Target: putative quinol monooxygenase from Kiloniellaceae, MLWISAGIEVQDHAEIERARTELEKLVAATQHEPDCFKFEILQNIEKPQCFTLWECWADADALKAHFETTHTKAYLALGLTEVNYIERLESCAGGAMEQAA
Starting binder, a 91-residue minibinder: MKRLTKKQKQELQETYNDNKDTMISAVKYAIAEGYSSDKDLKSIVRFQFAEFQGGKIKYEPEQEEEVQKFLDKKEKLLIKEAREEFKRENQ

A model of the two together, with the target as the first chain:
Amino acid sequence: MLWISAGIEVQDHAEIERARTELEKLVAATQHEPDCFKFEILQNIEKPQCFTLWECWADADALKAHFETTHTKAYLALGLTEVNYIERLESCAGGAMEQAA
Amino acid sequence: MKRLTKKQKQELQETYNDNKDTMISAVKYAIAEGYSSDKDLKSIVRFQFAEFQGGKIKYEPEQEEEVQKFLDKKEKLLIKEAREEFKRENQ
């Protein structure tokens, strides 16, 4: 499983509300991708132009397939956000099984 | 400003090569939707490349300018190729 934390930033502050709306559409559409296990957006409280994408994919091929979808291409074409950082993450050992009870 | 090592350049090139078709597809989609400025198209490529590259290789802060030079060059080549493909397909 591939976990991603992506920090993205709205470039034109006049577009923050639009970007939030378009990101919500992206999140909703992304839930239908078969190899997407998590795709959420979180808005920074102190810097509302900044969002975190919280993602979990089956593997790197699933992430590549995500960028081939129409809903992702449509979002990117709007040019609303740029990436500040990407973190590729793995689960800590034993946590998921121990806490499922 | 530090230069990129041979290994760092190789890893950037591999990421570009492995994901080139996906990035071209997104650029062609944007052109079809009426987004044709180089600024708009570069933004699409940069976003995708950041997602594909992120965290794979560490760069020193002093190397950031050289990373941007690499990205700028590859973005120009990729956008040119995508425009040519779009034109051919829509003749």
């Amino acid at each position: 499983m591939l976990w991603i934390s992506a920090g993205i930033e709205v470039q034109d502050h006049a577009e923050i509300e639009r970007a939030r709306t378009e990101l919500e559409k992206l999140v909703a559409a992304t839930q239908h991708e078969p190899d997407c296990f998590k795709f959420e957006i979180l808005q920074n409280i102190e810097k509302p132009q900044c969002f975190t994408l919280w993602e979990c994919w089956a593997d790197a091929d699933a992430l590549k397939a995500h960028f081939e979808t129409t809903h992702t291409k449509a979002y990117l074409a709007l040019g609303l956000t740029e990436v500040n950082y990407i973190e590729r993450l793995e689960s800590c050992a034993g946590g998921a099984m121990e806490q499922a009870a | 400003m530090k230069r990129l090592t041979k290994k760092q350049k190789q890893e950037l090139q591999e990421t570009y090569n492995d994901n080139k078709d996906t990035m071209i597809s997104a650029v062609k989609y944007a052109i079809a939707e009426g987004y044709s400025s180089d600024k708009d198209l570069k933004s699409i490529v940069r976003f995708q490349f950041a997602e594909f590259q992120g965290g794979k290789i560490k760069y020193e802060p002093e190397q950031e300018e050289e990373v941007q030079k690499f990205l700028d060059k590859k973005e120009k080549l990729l956008i040119k190729e995508a425009r040519e493909e779009f034109k051919r397909e829509n003749q």

The structures here are modelled, and every rise, fall or absence of change in affinity is a computational estimate, not a measurement.

## Variant 1: p.Tyr29Arg and p.Gln48Asp

Introduced into the binder together, p.Tyr29Arg and p.Gln48Asp give an affinity that is predicted to be severely compromised. In the parent sequence, Tyr29 on helix 1 packs against the target's Thr70, Lys73, Ala74 and Ala77, while Gln48 on helix 2 packs against Phe67 and Leu76. The variant has no reliable modelled placement, so its new contacts can't be read. Arginine beside the target's Lys73 probably brings unwelcome positive charge, but the pair doesn't show how much each swap costs. The parent sequence stays.

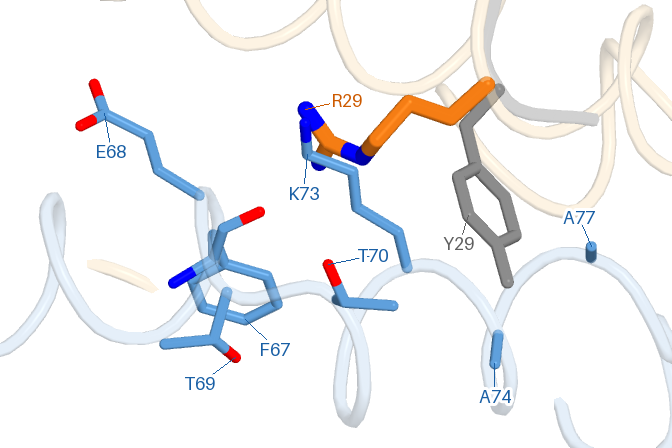
p.Tyr29Arg near the target's Thr70, Lys73, Ala74 and Ala77, with the old side chain in gray, the new one in orange and the target's residues in blue. The close-ups each come from a single predicted structure, whose polar contacts are dashed; the text goes by what most predictions agree on, which may be fewer bonds.

## Variant 2: p.Asp18Glu

p.Asp18Glu in the binder is expected to leave affinity for the target about the same. Position 18 is on helix 1, where the binder's backbone hydrogen-bonds to the target's Lys64. That bond is present before and after the swap. Glutamate is longer than aspartate but keeps the negative charge, which likely explains why so little changes. The swap isn't carried forward.

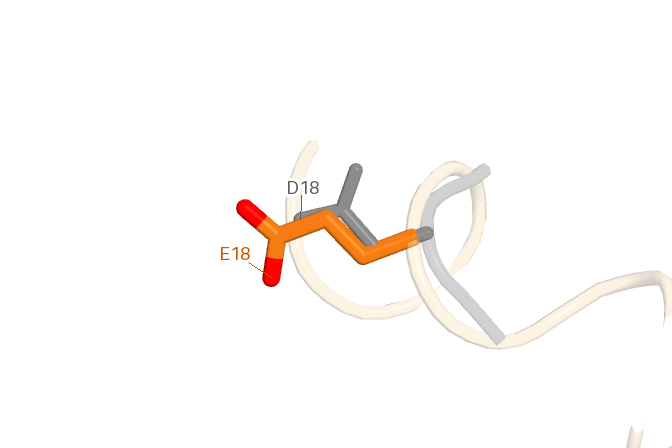
p.Asp18Glu on helix 1, with no target residue close enough to be drawn.

## Variant 3: p.Phe49His

Carrying p.Phe49His, the binder forms a predicted interaction with the target that is weaker than that of the parent sequence. Residue 49 is on helix 2 and has no steady contact with the target as either phenylalanine or histidine. The one recorded change is elsewhere: the binder's Lys56 no longer packs against the target's Arg88. That is a thin explanation for the drop, and the contacts don't show how position 49 would cause it. Phe49 stays.

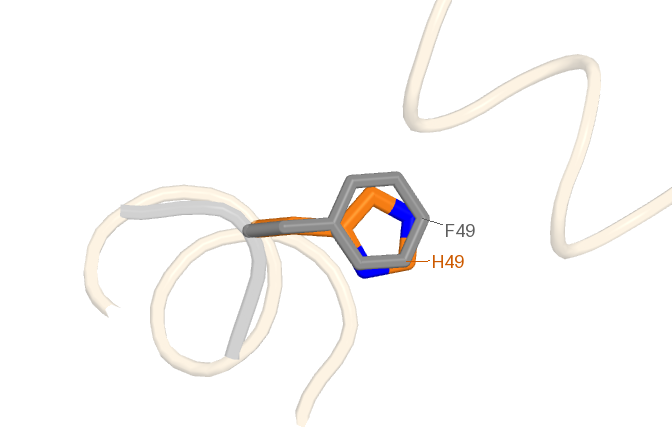
p.Phe49His on helix 2, with no target residue close enough to be drawn.

## Variant 4: p.Tyr29Phe

By the model's reckoning, the p.Tyr29Phe variant is about as good a binder as the parent sequence. Phe29 still packs against the target's Thr70, Lys73 and Ala74, though contact with Ala77 is lost. The two side chains differ only by a hydroxyl, so the aromatic ring probably does most of the work here. The parent sequence keeps its tyrosine.

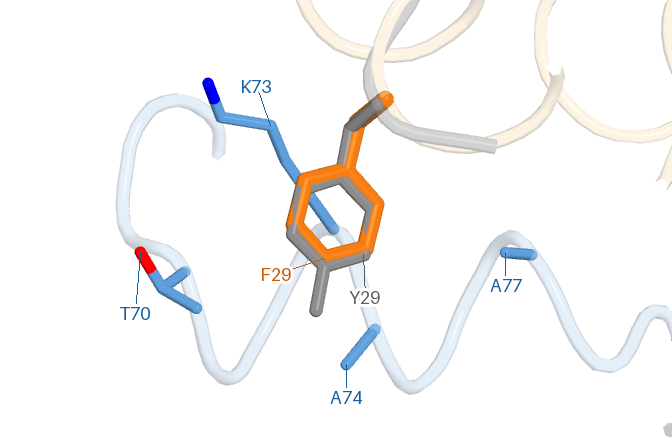
p.Tyr29Phe beside the target's Thr70, Lys73, Ala74 and Ala77.

## Variant 5: p.Ser25Gln and p.Phe47Leu

Introduced into the binder together, p.Ser25Gln and p.Phe47Leu give an affinity that is predicted to be far lower. Ser25 on helix 1 hydrogen-bonds to the target's Lys73. Phe47 on helix 2 packs against a largely nonpolar group on the target: Ile8, Phe67, Leu76, Thr81 and Val83. The model gives no dependable placement for the variant. Leucine is nonpolar but smaller than phenylalanine and lacks its ring, so it may fill this site less well. The share due to Ser25 is unknown, and neither swap is kept.

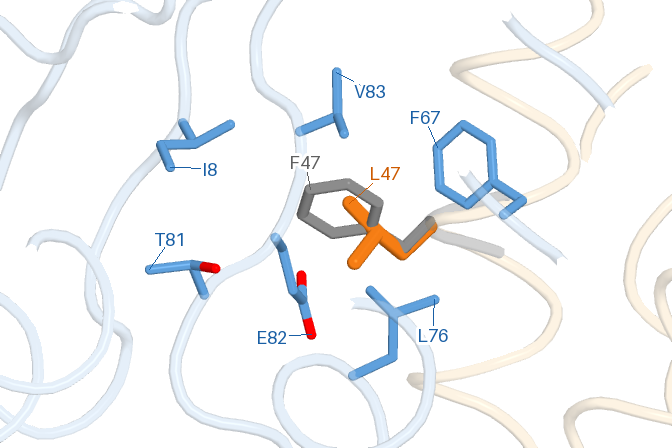
p.Phe47Leu near the target's Ile8, Phe67, Leu76, Thr81 and Val83.

## Variant 6: p.Tyr29Gly and p.Tyr35Phe

p.Tyr29Gly and p.Tyr35Phe in the binder are together expected to lower affinity for the target by a wide margin. Tyr29 packs on Thr70, Lys73, Ala74 and Ala77 of the target, and Tyr35, in a loop, packs on Ala77 and Leu78. No trustworthy arrangement emerges for the variant. Glycine has no side chain to replace the ring at position 29, a likely contributor, though p.Tyr35Phe isn't tested alone. The parent sequence is unchanged.

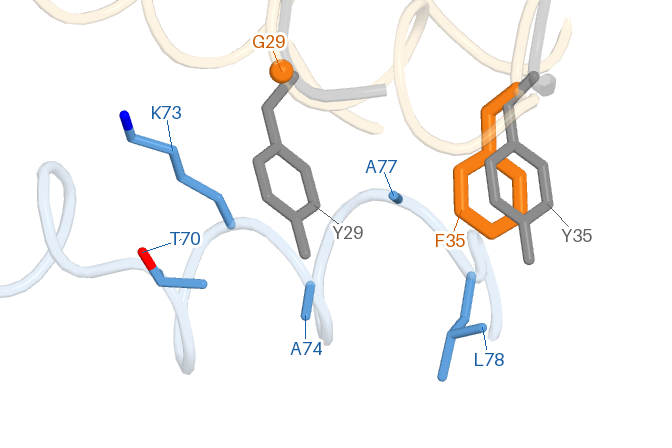
p.Tyr29Gly and p.Tyr35Phe near the target's Thr70, Lys73, Ala74, Ala77 and Leu78.

## Variant 7: p.Phe47Tyr and p.Gln53Ala

Carrying p.Phe47Tyr and p.Gln53Ala, the binder forms a predicted interaction with the target that is weaker than that of the parent sequence. Tyr47 still packs against the target's Ile8, Phe67, Leu76 and Val83 but loses Thr81. Residue 53, also on helix 2, only grazes Arg88 before and after. Tyrosine keeps the ring but adds a polar hydroxyl, which may suit this mostly nonpolar site less well. Neither swap is isolated, and neither is carried forward.

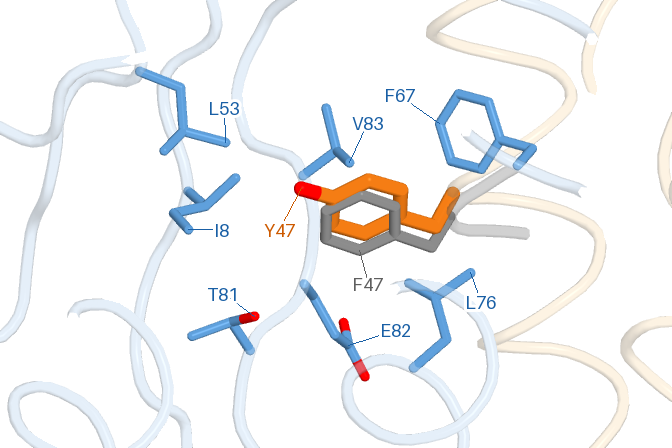
p.Phe47Tyr among the target's Ile8, Phe67, Leu76, Thr81 and Val83.

## Variant 8: p.Glu51Ser and p.Leu71Tyr

By the model's reckoning, the variant with p.Glu51Ser and p.Leu71Tyr is a stronger binder than the parent sequence. Glu51 on helix 2 packs on the target's Phe67 and Ile86 but sits near Glu55, which has the same charge. Ser51 keeps the Phe67 contact and the backbone hydrogen bond to Arg88, and loses Ile86. Relief from the like charges is a plausible reason for the gain. Residue 71, on helix 3, has no steady target contact in either form, so its contribution is unclear. Both swaps enter the parent sequence.

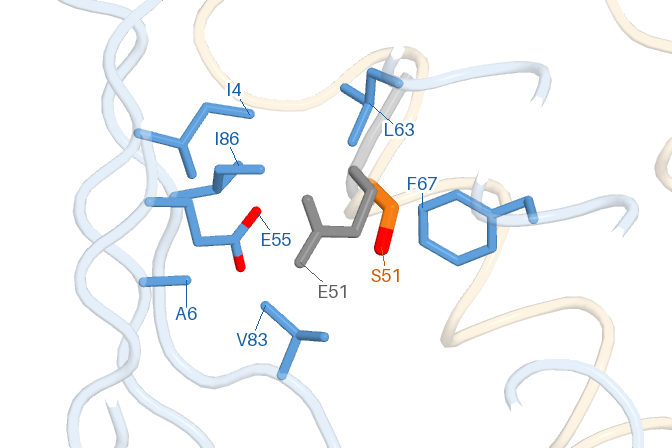
p.Glu51Ser near the target's Glu55, Phe67 and Ile86.

## Variant 9: p.Tyr29His

Introduced into the binder, p.Tyr29His gives an affinity that is predicted to be strongly compromised. In the current parent sequence, Tyr29 packs against the target's Thr70, Lys73 and Ala74. His29 keeps only Lys73. Histidine is aromatic too, but its ring is smaller and more polar, so it probably makes a poorer partner for this patch. This swap is tested alone, so the predicted loss belongs to position 29. Tyr29 remains.

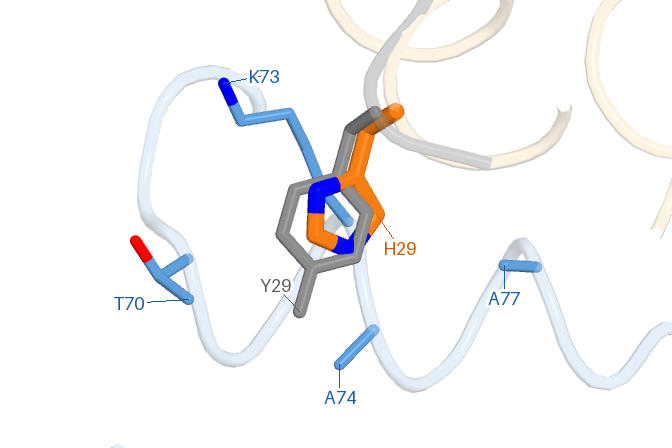
p.Tyr29His beside the target's Thr70, Lys73, Ala74 and Ala77.

## Variant 10: p.Ser43Gln and p.Phe47Thr

p.Ser43Gln and p.Phe47Thr in the binder are together expected to lower affinity for the target drastically. Ser43, on helix 2, makes only marginal contact with the target's Gly79 and Thr81, whereas Phe47 packs on Ile8, Phe67, Leu76 and Val83. The variant's modelled placement is too uncertain to interpret. Threonine is both smaller and more polar than phenylalanine, a likely handicap at this site, but the effect of p.Ser43Gln can't be separated. The parent sequence stands.

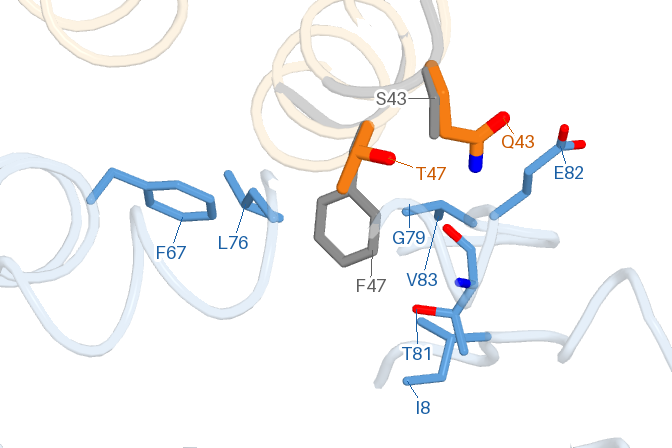
p.Ser43Gln and p.Phe47Thr near the target's Ile8, Phe67, Leu76, Gly79, Thr81 and Val83.

## Variant 11: p.Glu11Arg and p.Phe47Val

Carrying p.Glu11Arg and p.Phe47Val, the binder forms a predicted interaction with the target that is far weaker than that of the parent sequence. Val47 reaches only the target's Val83, losing Ile8, Phe67 and Leu76. Valine is nonpolar but small, which probably accounts for the lost packing. Residue 11, on helix 1, has no steady target contact before or after, though its swap isn't tested separately. Both are dropped.

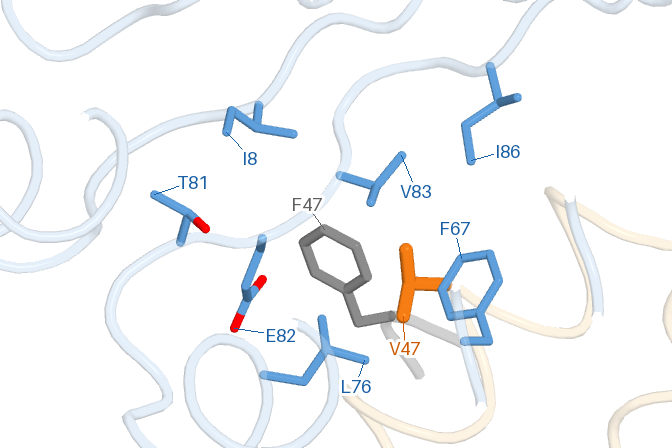
p.Phe47Val among the target's Ile8, Phe67, Leu76 and Val83.

## Variant 12: p.Val27Leu and p.Gln53Phe

By the model's reckoning, the variant with p.Val27Leu and p.Gln53Phe is a stronger binder than the parent sequence. The contacts don't explain why. Residue 27, on helix 1, has no steady target contact in either form, and residue 53 still only brushes Arg88. Two contacts even disappear: Gln48 with the target's Leu76, and Phe52 with Lys64. The gain belongs to the pair, and both swaps join the parent sequence.

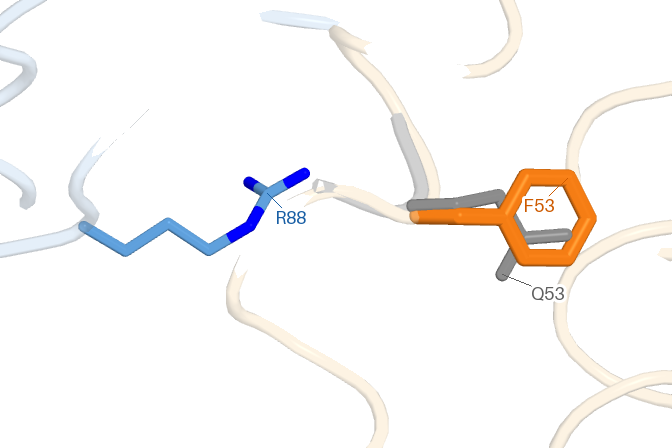
p.Gln53Phe near the target's Arg88.

## Variant 13: p.Ser51Tyr

Introduced into the binder, p.Ser51Tyr gives an affinity that is predicted to be improved. Ser51 packs only on the target's Phe67. Tyr51 packs on Ile4, Ala6, Glu55, Leu63, Phe67, Val83 and Ile86, and adds a hydrogen bond to Glu55 while keeping the backbone bond to Arg88. A large aromatic side chain with a polar hydroxyl plausibly suits this mixed site, and here the swap stands alone. Tyr51 is carried forward.

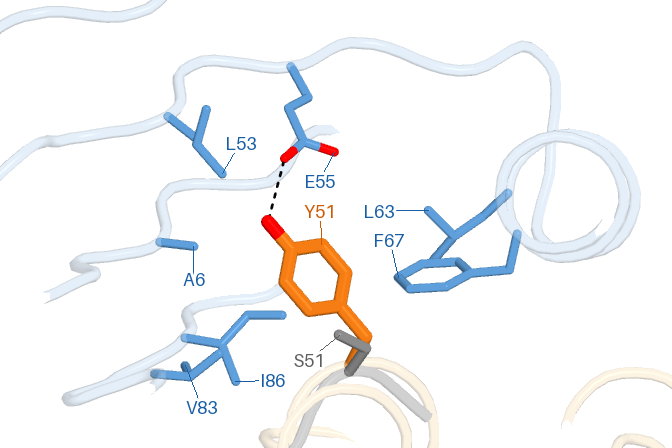
p.Ser51Tyr among the target's Ala6, Glu55, Leu63, Phe67, Val83 and Ile86.

## Variant 14: p.Ala26Asp and p.Ala50Phe

p.Ala26Asp and p.Ala50Phe in the binder are together expected to lower affinity for the target. Asp26 on helix 1 forms a salt bridge with the target's Lys73, where Ala26 merely packs. Phe50 on helix 2 keeps Val83 and adds Asn84. Elsewhere, Gln48 loses Leu76. These contacts give no clear reason for the decline: a new salt bridge and more packing don't guarantee a better prediction. The parent sequence keeps both alanines.

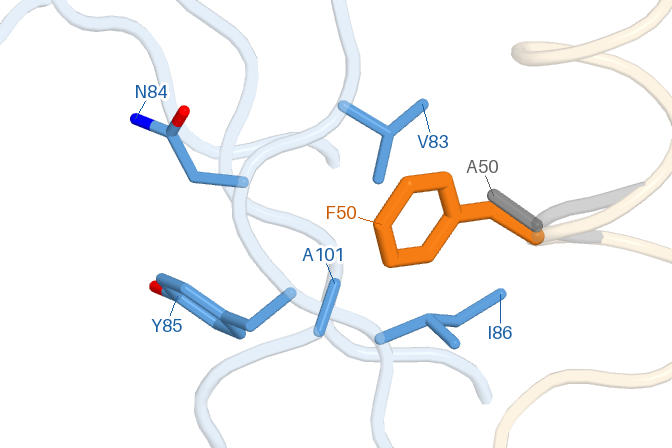
p.Ala50Phe near the target's Val83 and Asn84.

## Variant 15: p.Ala30Asp and p.Lys58Arg

Carrying p.Ala30Asp and p.Lys58Arg, the binder forms a predicted interaction with the target that is weaker than that of the parent sequence. Residue 30 on helix 1 packs against the target's Ala77 in both forms. Placing a charge against that nonpolar residue may be unfavorable. Residue 58, in a loop, has no steady target contact and stays positively charged, but the swaps aren't separated. Neither is adopted.

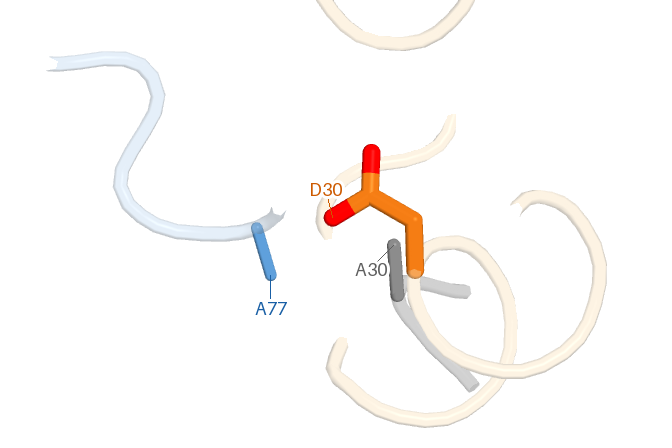
p.Ala30Asp beside the target's Ala77.

## Variant 16: p.Ser25Asn and p.Gln48Glu

By the model's reckoning, the variant with p.Ser25Asn and p.Gln48Glu is about as good a binder as the parent sequence. Asn25 hydrogen-bonds to the target's Glu68 instead of Lys73, and Glu48 keeps Phe67 but loses Leu76. One polar contact replacing another may help explain the small net effect. The parent sequence is retained.

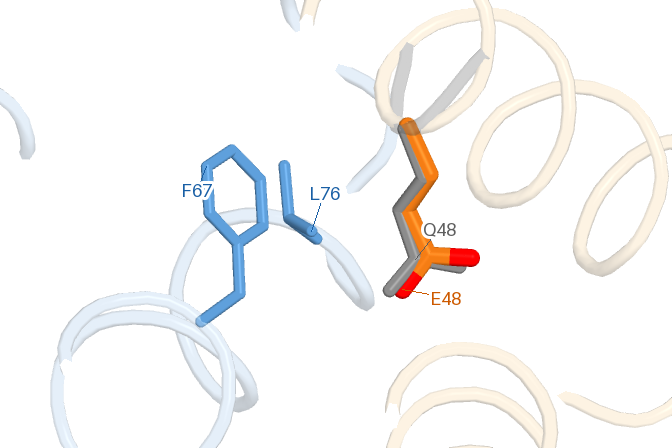
p.Gln48Glu near the target's Phe67 and Leu76.

## Best design and what the target wants

The best design carries p.Val27Leu, p.Glu51Tyr, p.Gln53Phe and p.Leu71Tyr relative to the start, and is predicted to bind far more strongly: MKRLTKKQKQELQETYNDNKDTMISALKYAIAEGYSSDKDLKSIVRFQFAYFFGGKIKYEPEQEEEVQKFYDKKEKLLIKEAREEFKRENQ

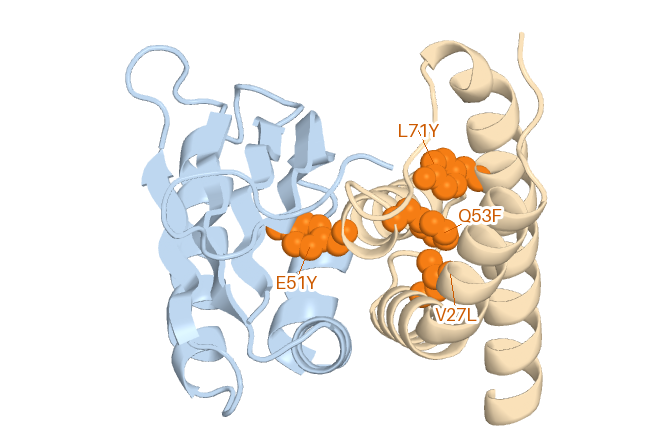
The whole complex, with the target in pale blue, the binder in pale orange and the side chains that differ from the start as orange spheres.

The predictions favor a binder with large aromatic side chains at three positions:

Position 47 favors phenylalanine, against the target's Ile8, Phe67, Leu76, Thr81 and Val83. Leucine, tyrosine, threonine and valine all accompany predicted losses, though each is tested with a second swap.

Position 29 favors tyrosine or phenylalanine, against Thr70, Lys73 and Ala74. Histidine alone is predicted to be costly; arginine and glycine also do badly, but in pairs.

Position 51 favors tyrosine, which spans nonpolar residues and hydrogen-bonds to Glu55. Glutamate, near that like charge, looks less suitable.

Around these, polar side chains at 25 and 48 have some freedom, and position 18 accepts either acidic residue. Small, nonpolar alanines at 26, 30 and 50 look safest, although the swaps there are never tested singly. Avoid shrinking or adding polarity at 47, and don't count on an extra salt bridge to Lys73 to help. The gains that came with changes at 27, 53 and 71 remain unexplained by contacts.